The target was the Veg protein from Clostridium.

Target sequence: MEKNATIASIKKYLEGHIGEKVTLKANGGRKKIFVDSGVLEGVYPSIFVVRLETGAQRTVTYSYSDILTKTVQLYFGG

Starting antibody Fv, its heavy (HC) and light (LC) chains each numbered sequentially: VH: EVKLQESGPSLVKPSQTLSLTCSVTGDSITSGRWSWIRQFPGNRLEYMGFVGAIGTTAYNPSLKSRISITRDTSKNQYYLDLNSVTTEDTAVYYCANTMEGYWGQGTTVTVSS VL: DIELTQSPATLSVTPGNSVSISCRASQSVDPGGLPEALFWYQQKSHESPRLLIKYASILQSGIPSRFSGSGSGTDFTLSINSVETEDLAVYFCQQSVSDPLTFGGGTKLEIK

In silico complex, binder last:
């Protein structure tokens, strides 16, 4: 119940930021912090999608649990 | 370099509609949140509302019945209409993207008969 | 609405000394495991606000390192280490976790 309410809160917050510029910080393993810029492209029932600005304009997908555990952090604005 | 520039009348009569334009260069208004913020005499800042990257809007409830924020993506401009103004709407009006830290220079609007 | 209460309203400081400005939110600015959306602005006379600190503690590019932000939850602090005469301004906190976005009432920093 608490985890589900917190995940719903994260989803609601992200829904308000669709289309916004975002800095994504992710744990890349082996003591690396991965930092990329992109746009929050979409928010879906179980996942959200970021379109990265690195060259190829690829997308990456994360779960809301990845936010909750701080496996990925999002900072809106440039 | 991103620049925001407010334009519009500096004097508006009570009961009229205040209409302002924000012209944005160096960034696209189809990304981010593009806001109107006003500053009253005495320094108090009031967030008025925004138009978002996908065209959604949200307004300060205190202004909800009087405010409209629209955009023209082909001109990279967004607009404020504030209906039925009174002298209490006298303020410096800023266009801004607060998360990026972009602000226009501000335009003073006086509401007086 | 999230109300932001700043204290003090006015500060006077001798150049070279340090100051702290408090911002208290009426409810948490933590958006559920995401960085706390609390921002600090500087506004000099006849200028528009200038972003200093984003997400409570991240220094904006181009801002001198004597500025720093700290705090979490509902209690936040802007610190200016070794204040300089050009720091004369009004300082505002601002939250972006809940619409409408709100600003603190401002803290006027005066230089002795």
């Amino acid at each position: 119940m608490e985890k589900n309410a917190t995940i719903a809160s994260i989803k609601k917050y992200l829904e308000g930021h669709i289309g916004e510029k975002v800095t994504l910080k992710a744990n890349g393993g082996r003591k690396k912090i991965f930092v990329d810029s992109g746009v929050l492209e979409g928010v879906y029932p179980s996942i959200f999608v970021v379109r990265l600005e690195t060259g190829a304009q690829r997308t990456v997908t994360y779960s809301y649990s990845d936010i909750l555990t701080k496996t990925v952090q999002l900072y809106f604005g440039g | 370099e991103v620049k925001l520039q407010e334009s519009g009348p500096s004097l508006v009569k009570p009961s009229q509609t205040l209409s302002l334009t924000c012209s944005v260069t160096g960034d696209s208004i189809t990304s981010g949140r593009w806001s109107w913020i006003r500053q009253f005499p005495g320094n108090r800042l009031e967030y008025m509302g925004f138009v978002g990257a996908i065209g959604t809007t949200a307004y300060n409830p205190s202004l909800k019945s009087r405010i409209s924020i629209t955009r023209d993506t082909s001109k990279n401009q967004y607009y404020l209409d504030l209906n039925s103004v009174t002298t209490e709407d006298t303020a410096v009006y800023y266009c801004a993207n607060t998360m990026e830290g972009y602000w226009g220079q501000g335009t003073t609007v006086t509401v007086s008969s | 609405d999230i109300e932001l209460t700043q204290s003090p309203a006015t500060l006077s400081v001798t150049p070279g000394n340090s100051v702290s400005i408090s911002c208290r939110a009426s409810q948490s600015v933590d958006p559920g495991g995401l960085p706390e959306a609390l921002f600090w602005y500087q506004q000099k006379s006849h200028e528009s606000p200038r972003l200093l600190i984003k997400y409570a503690s991240i220094l904006q590019s181009g801002i001198p390192s004597r500025f720093s932000g700290s705090g979490s939850g509902t209690d936040f602090t802007l610190s200016i280490n070794s204040v300089e005469t050009e720091d004369l301004a009004v300082y505002f906190c601002q939250q972006s976790v809940s619409d409408p976005l709100t600003f603190g009432g401002g803290t006027k920093l005066e230089i002795k």

All structures and binding outcomes were computed, and none was tested experimentally.

The first trial combined HC M99L + LC P35F. HC Met99 had rested against target Phe76, and LC Pro35 against target Leu74 and Tyr75. Together, the swaps lowered the predicted affinity, and the starting design remained the baseline. The variant could not be placed reliably on the target, so its contacts offered no explanation.

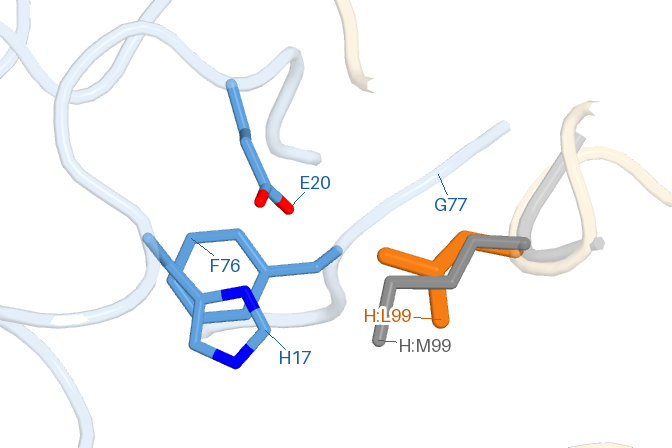
HC M99L near target His17, Glu20, Phe76 and Gly77, with the old side chain gray, the new one orange and target residues blue. In every panel, a dashed line is a polar contact in that particular model; a bond that most other predictions lack is treated as absent in the text.

The second trial paired HC M99F + E100G. HC Met99 had touched target Phe76, while HC Glu100 had lain against target Gly77 and hydrogen-bonded to the Gly78 backbone. The pair was predicted to make the binder more potent and became the baseline. HC Phe99 contacted both target His17 and Phe76, whereas HC Gly100 only grazed Gly77. HC Ser31 gained a backbone hydrogen bond with target Lys21 and LC Gly33 one with target Lys70, while HC Gly32 lost its bond to target Gly19. An aromatic ring meeting two others plausibly helped, although neither swap was tested alone.

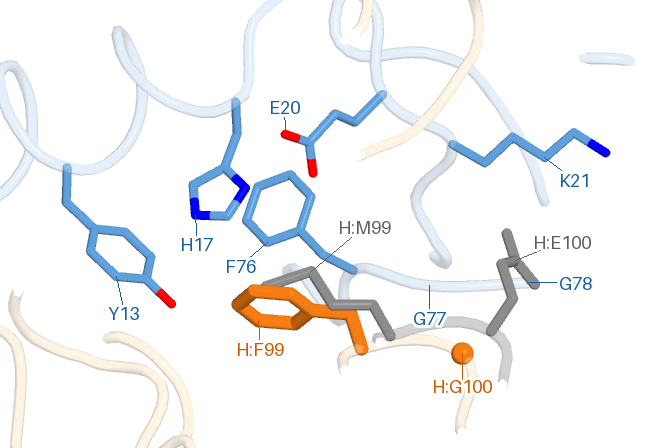
HC M99F + E100G near target His17, Phe76, Gly77 and Gly78.

HC S31R replaced the serine that lay against target Lys21 and shared a backbone hydrogen bond with it. The variant was a weaker predicted binder than the baseline and was dropped. That bond disappeared, although the one between HC Gly32 and target Gly19 returned. The arginine also brought a positive charge close to Lys21, probably adding repulsion.

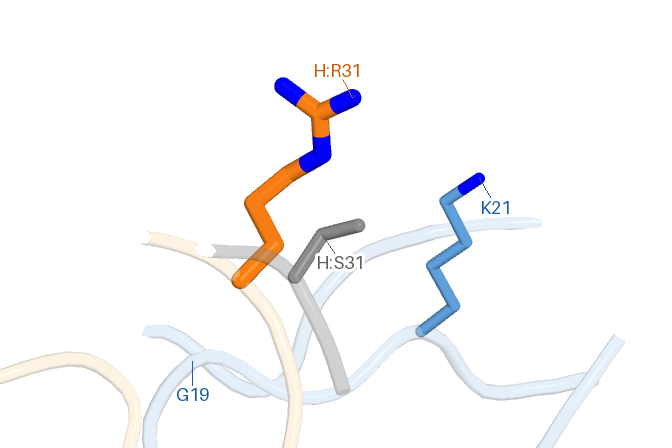
HC S31R beside target Gly19 and Lys21.

HC S31Y exchanged the same Lys21-contacting serine for an uncharged aromatic residue. The computed verdict was unfavorable, and the serine stayed. The tyrosine contacted target Val39 instead of Lys21. HC Gly32 again recovered its bond, while LC Gly33 lost its bond to target Lys70. Since both large replacements forfeited the backbone pairing with Lys21, size probably mattered here as well as charge.

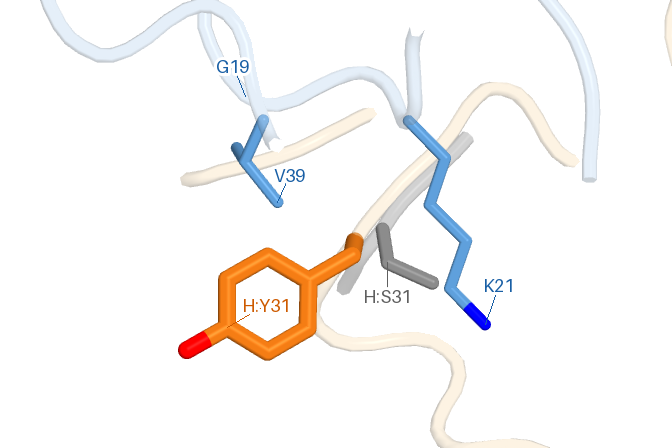
HC S31Y near target Gly19, Lys21 and Val39.

LC P31L altered a proline in the first light-chain loop that sat against target Tyr13. After this swap, the binder was predicted to hold the target more tightly, and it became the baseline. The leucine kept the Tyr13 contact, and LC Leu34 now reached target Ile10, although the LC Gly33 bond to Lys70 was lost. A longer hydrophobic side chain on a less constrained backbone may have let the loop settle against the target helix.

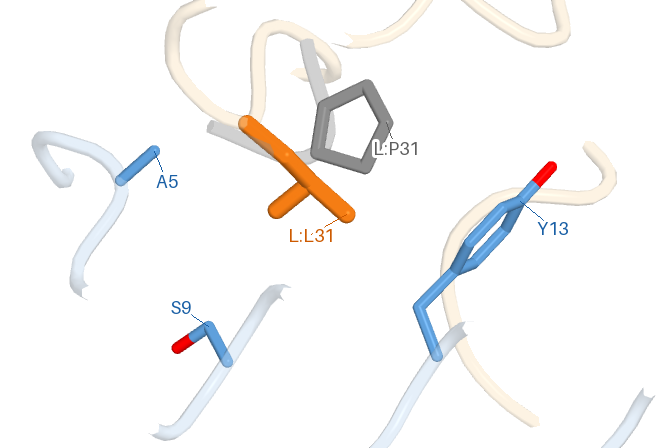
LC P31L near target Ala5, Ser9 and Tyr13.

LC V97L lengthened a valine that only brushed target Tyr13. The change left modelled binding about the same and was not kept. The leucine made fuller contact with Tyr13, and LC Leu31 reached target Ser9, but LC Leu34 lost Ile10. These gains and losses may have cancelled.

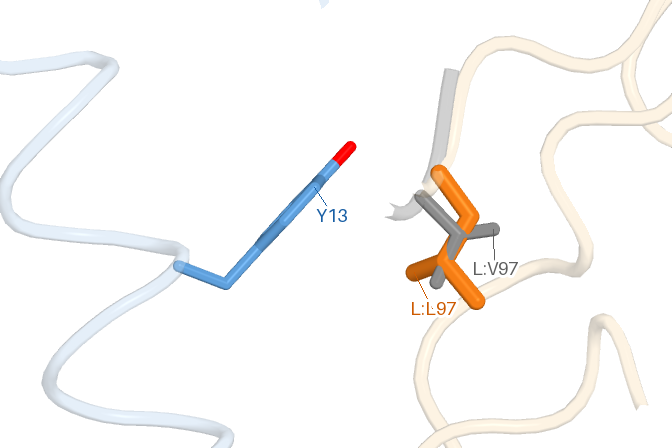
LC V97L beside target Tyr13.

In LC L34F + P35D, the original leucine had contacted target Ile10, Tyr13 and Ile67, and the proline target Leu74 and Tyr75. The pair severely compromised the predicted affinity and was discarded. LC Phe34 touched target Tyr13, Leu14, Ile67 and Leu74, LC Asp35 hydrogen-bonded to target Gln73 and Tyr75, and LC Gly33 gained a backbone bond with Ile67. These added contacts did not explain the decline, which might have reflected the cost of placing a charge on a largely hydrophobic surface or of losing proline's rigidity.

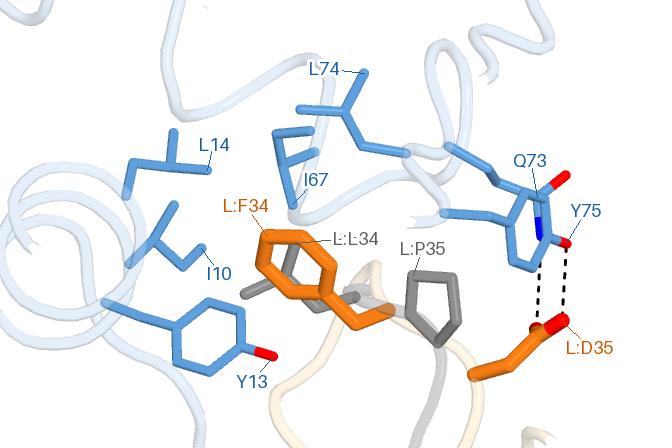
LC L34F + P35D among target Ile10, Tyr13, Leu14, Ile67, Gln73, Leu74 and Tyr75.

LC L31I + P35L changed the leucine on target Tyr13 and the proline on target Leu74 and Tyr75. The swaps made the binder far less potent in the model, and the baseline stood. LC Ile31 still met Tyr13, but LC Leu35 retained only Tyr75, and LC Leu34 lost target Ile10. Both replacements were hydrophobic, suggesting that loop shape mattered as well as hydrophobicity.

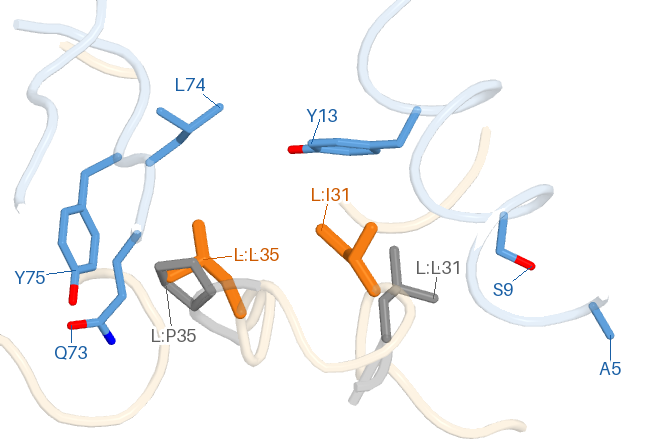
LC L31I + P35L near target Ser9, Tyr13, Leu74 and Tyr75.

LC Q27E + S28N involved two residues with no persistent target contact. The variant was much like the baseline in predicted binding and was not adopted. Neither new residue engaged the target consistently, which probably explained why even an added charge was tolerated.

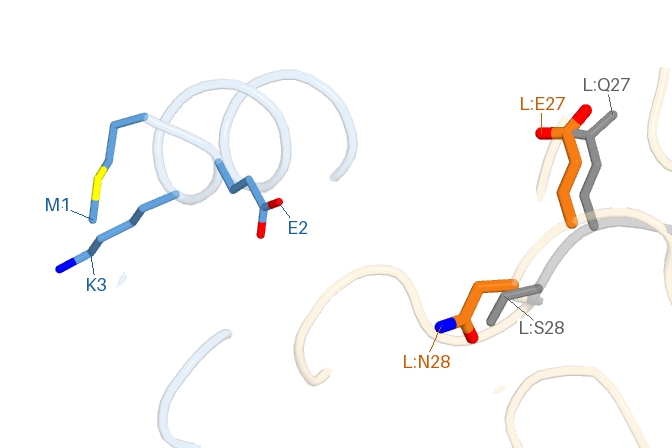
LC Q27E + S28N with target Met1, Glu2 and Lys3.

HC G100S + LC L101P replaced a glycine that grazed target Gly77 and a leucine with no lasting target contact. The computed verdict was favorable, and the pair entered the baseline. HC Ser100 hydrogen-bonded to the backbone of target Gly78, as the original glutamate had, but without its charge. LC Pro101 made no lasting contact either, though it might have stiffened its loop, so the gain could not be assigned to the serine alone.

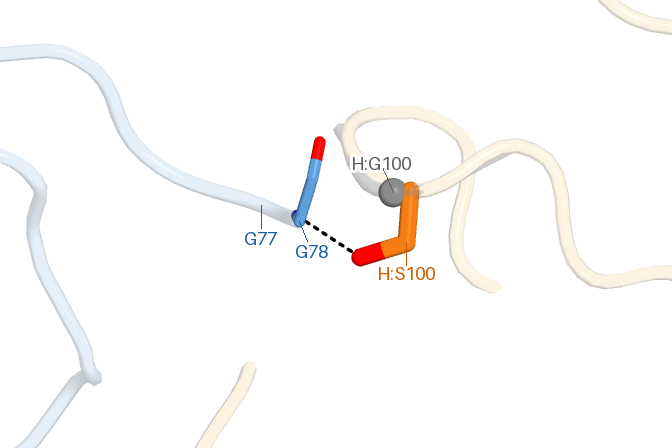
HC G100S beside target Gly77 and Gly78.

LC I58L + V97I modified an isoleucine resting on target Tyr75 and the valine at the edge of target Tyr13. Afterwards, the binder was predicted to hold on about as tightly as the baseline, which was retained. LC Leu58 preserved the Tyr75 contact, and LC Ile97 met Tyr13 more fully. Both positions seemed to accept similar aliphatic side chains.

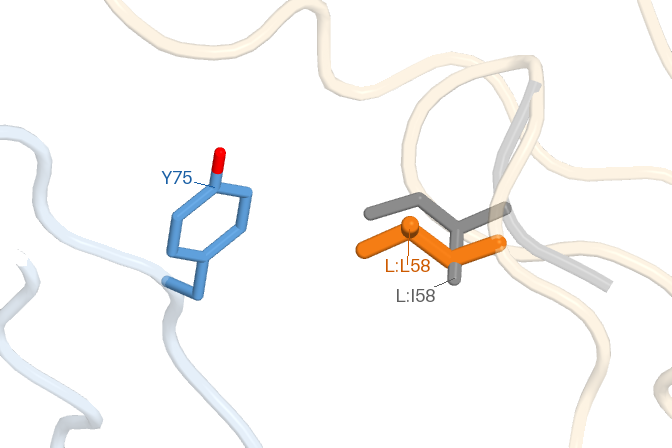
LC I58L beside target Tyr75.

LC L34F + Y55D replaced the leucine touching target Ile10, Tyr13 and Ile67, along with a tyrosine that lay on target Tyr75 and hydrogen-bonded to the Phe76 backbone. The change greatly impaired predicted binding and was rejected. No dependable binding geometry emerged. Losing the aromatic contact could have been costly, but LC L34F had also featured in an earlier steep decline, and neither swap was isolated.

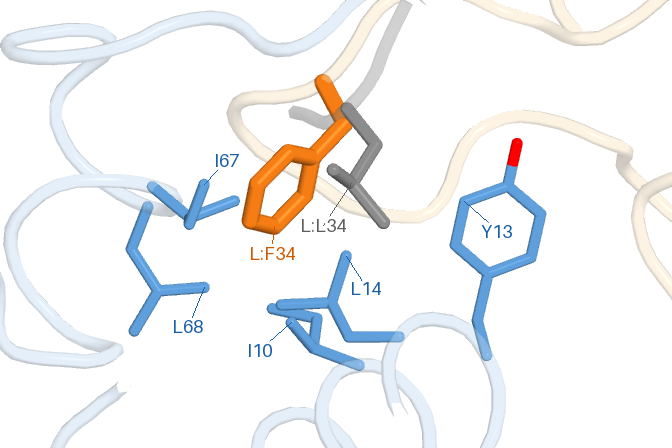
LC L34F, overlaid on the baseline pose, near target Ile10, Tyr13, Leu14, Ile67 and Leu68.

LC S96N changed a serine that made only glancing contact with target Tyr13. The predicted affinity was conserved, and the baseline was unchanged. LC Asn96 formed a hydrogen bond to Tyr13 through its backbone, but this peripheral bond apparently added little.

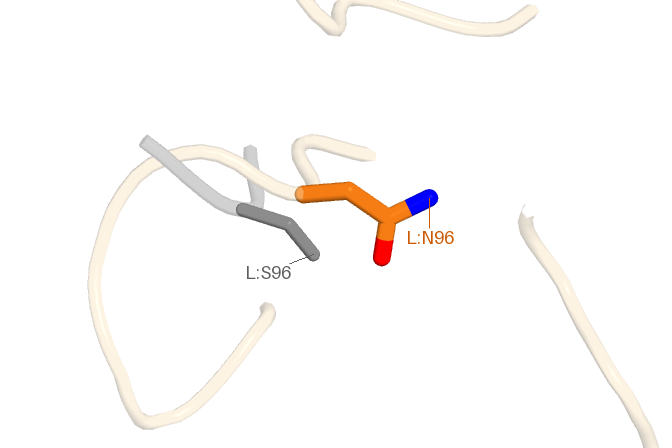
LC S96N, with no target residue close enough to be drawn.

LC S96T added a methyl group to the same serine at the margin of target Tyr13. This swap was expected to render the binder less potent and was not carried forward. The threonine still only brushed Tyr13, while HC Arg33 gained contact with target Glu20. The contacts did not account for the outcome, though branching near the backbone, absent in serine and asparagine, might have strained the loop.

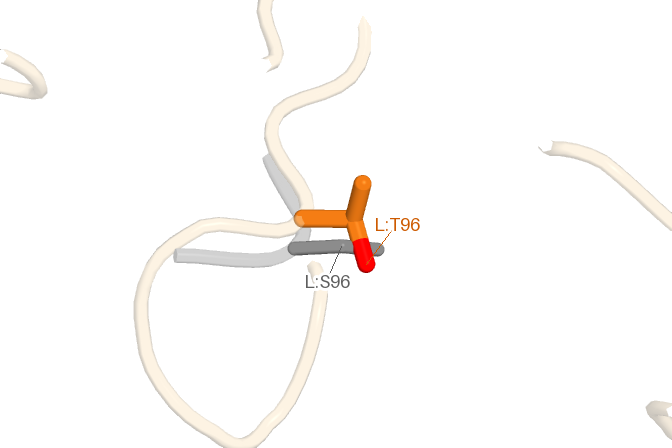
LC S96T, shown without target residues because none lay near enough.

HC R33K + F99W altered two residues touching target His17. The arginine had also formed a salt bridge with target Glu20 and a hydrogen bond to the Gly16 backbone, and the phenylalanine had contacted target Phe76. The variant was a far weaker predicted binder and was set aside. The antibody shifted position, with HC Trp99 lying against target Lys21, Val22, Thr23, Tyr75 and Phe76. HC Lys33 kept the Glu20 bridge but bonded to target Gly78 instead of Gly16. Despite new contacts elsewhere, HC Asp27 and Ser31 both lost target Lys21. Tryptophan's bulk, the loss of arginine's broader hydrogen bonding, or both may have displaced the binder.

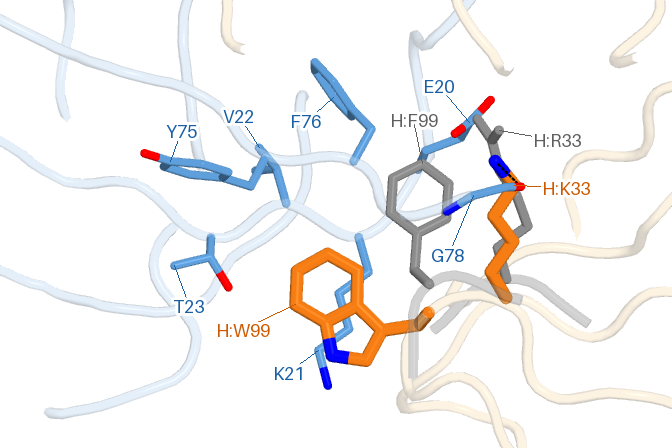
HC R33K + F99W, with the baseline overlaid on the new pose, near target Glu20, Lys21, Val22, Thr23, Tyr75, Phe76 and Gly78.

The best design carried HC M99F + E100S and LC P31L + L101P relative to the start. It was predicted to bind far better than the starting antibody, with a confidently modelled interface.

Final sequence: VH: EVKLQESGPSLVKPSQTLSLTCSVTGDSITSGRWSWIRQFPGNRLEYMGFVGAIGTTAYNPSLKSRISITRDTSKNQYYLDLNSVTTEDTAVYYCANTFSGYWGQGTTVTVSS VL: DIELTQSPATLSVTPGNSVSISCRASQSVDLGGLPEALFWYQQKSHESPRLLIKYASILQSGIPSRFSGSGSGTDFTLSINSVETEDLAVYFCQQSVSDPPTFGGGTKLEIK

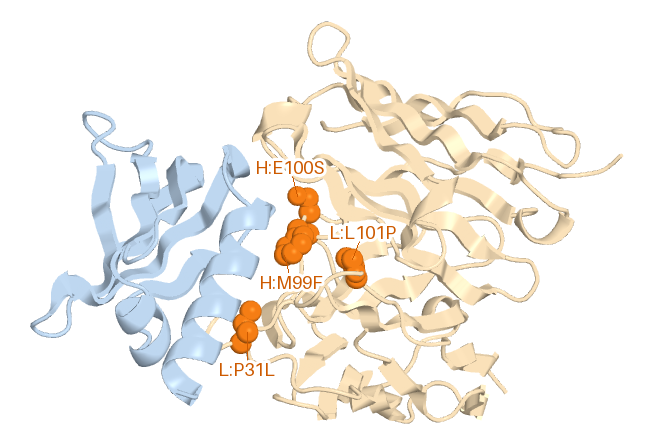
The final complex, with the target pale blue, the binder pale orange and side chains differing from the start as orange spheres.

On the heavy chain, the predictions favored phenylalanine at HC 99, against target His17 and Phe76, and a small hydrogen-bonding serine at HC 100, beside Gly78. They also favored preserving the polar network, with HC Arg33 on target Gly16 and Glu20, and acidic HC Asp27 and small HC Ser31 on target Lys21.

On the light chain, the preferred design covered the target's hydrophobic surface, with LC Leu31 and Leu34 around Tyr13, LC Pro35 on Leu74 and Tyr75, and aromatic LC Tyr55 and an aliphatic LC 58 on Tyr75. LC Lys54 bonded to the target Gly78 backbone, and LC Pro101 was retained without a proven role of its own. The predictions argued against large or positive residues at HC 31 and threonine at LC 96. On the evidence of paired swaps only, they also discouraged replacing LC Leu34, Pro35 or Tyr55, or combining lysine at HC 33 with tryptophan at HC 99. Extra contacts alone did not ensure better predicted binding.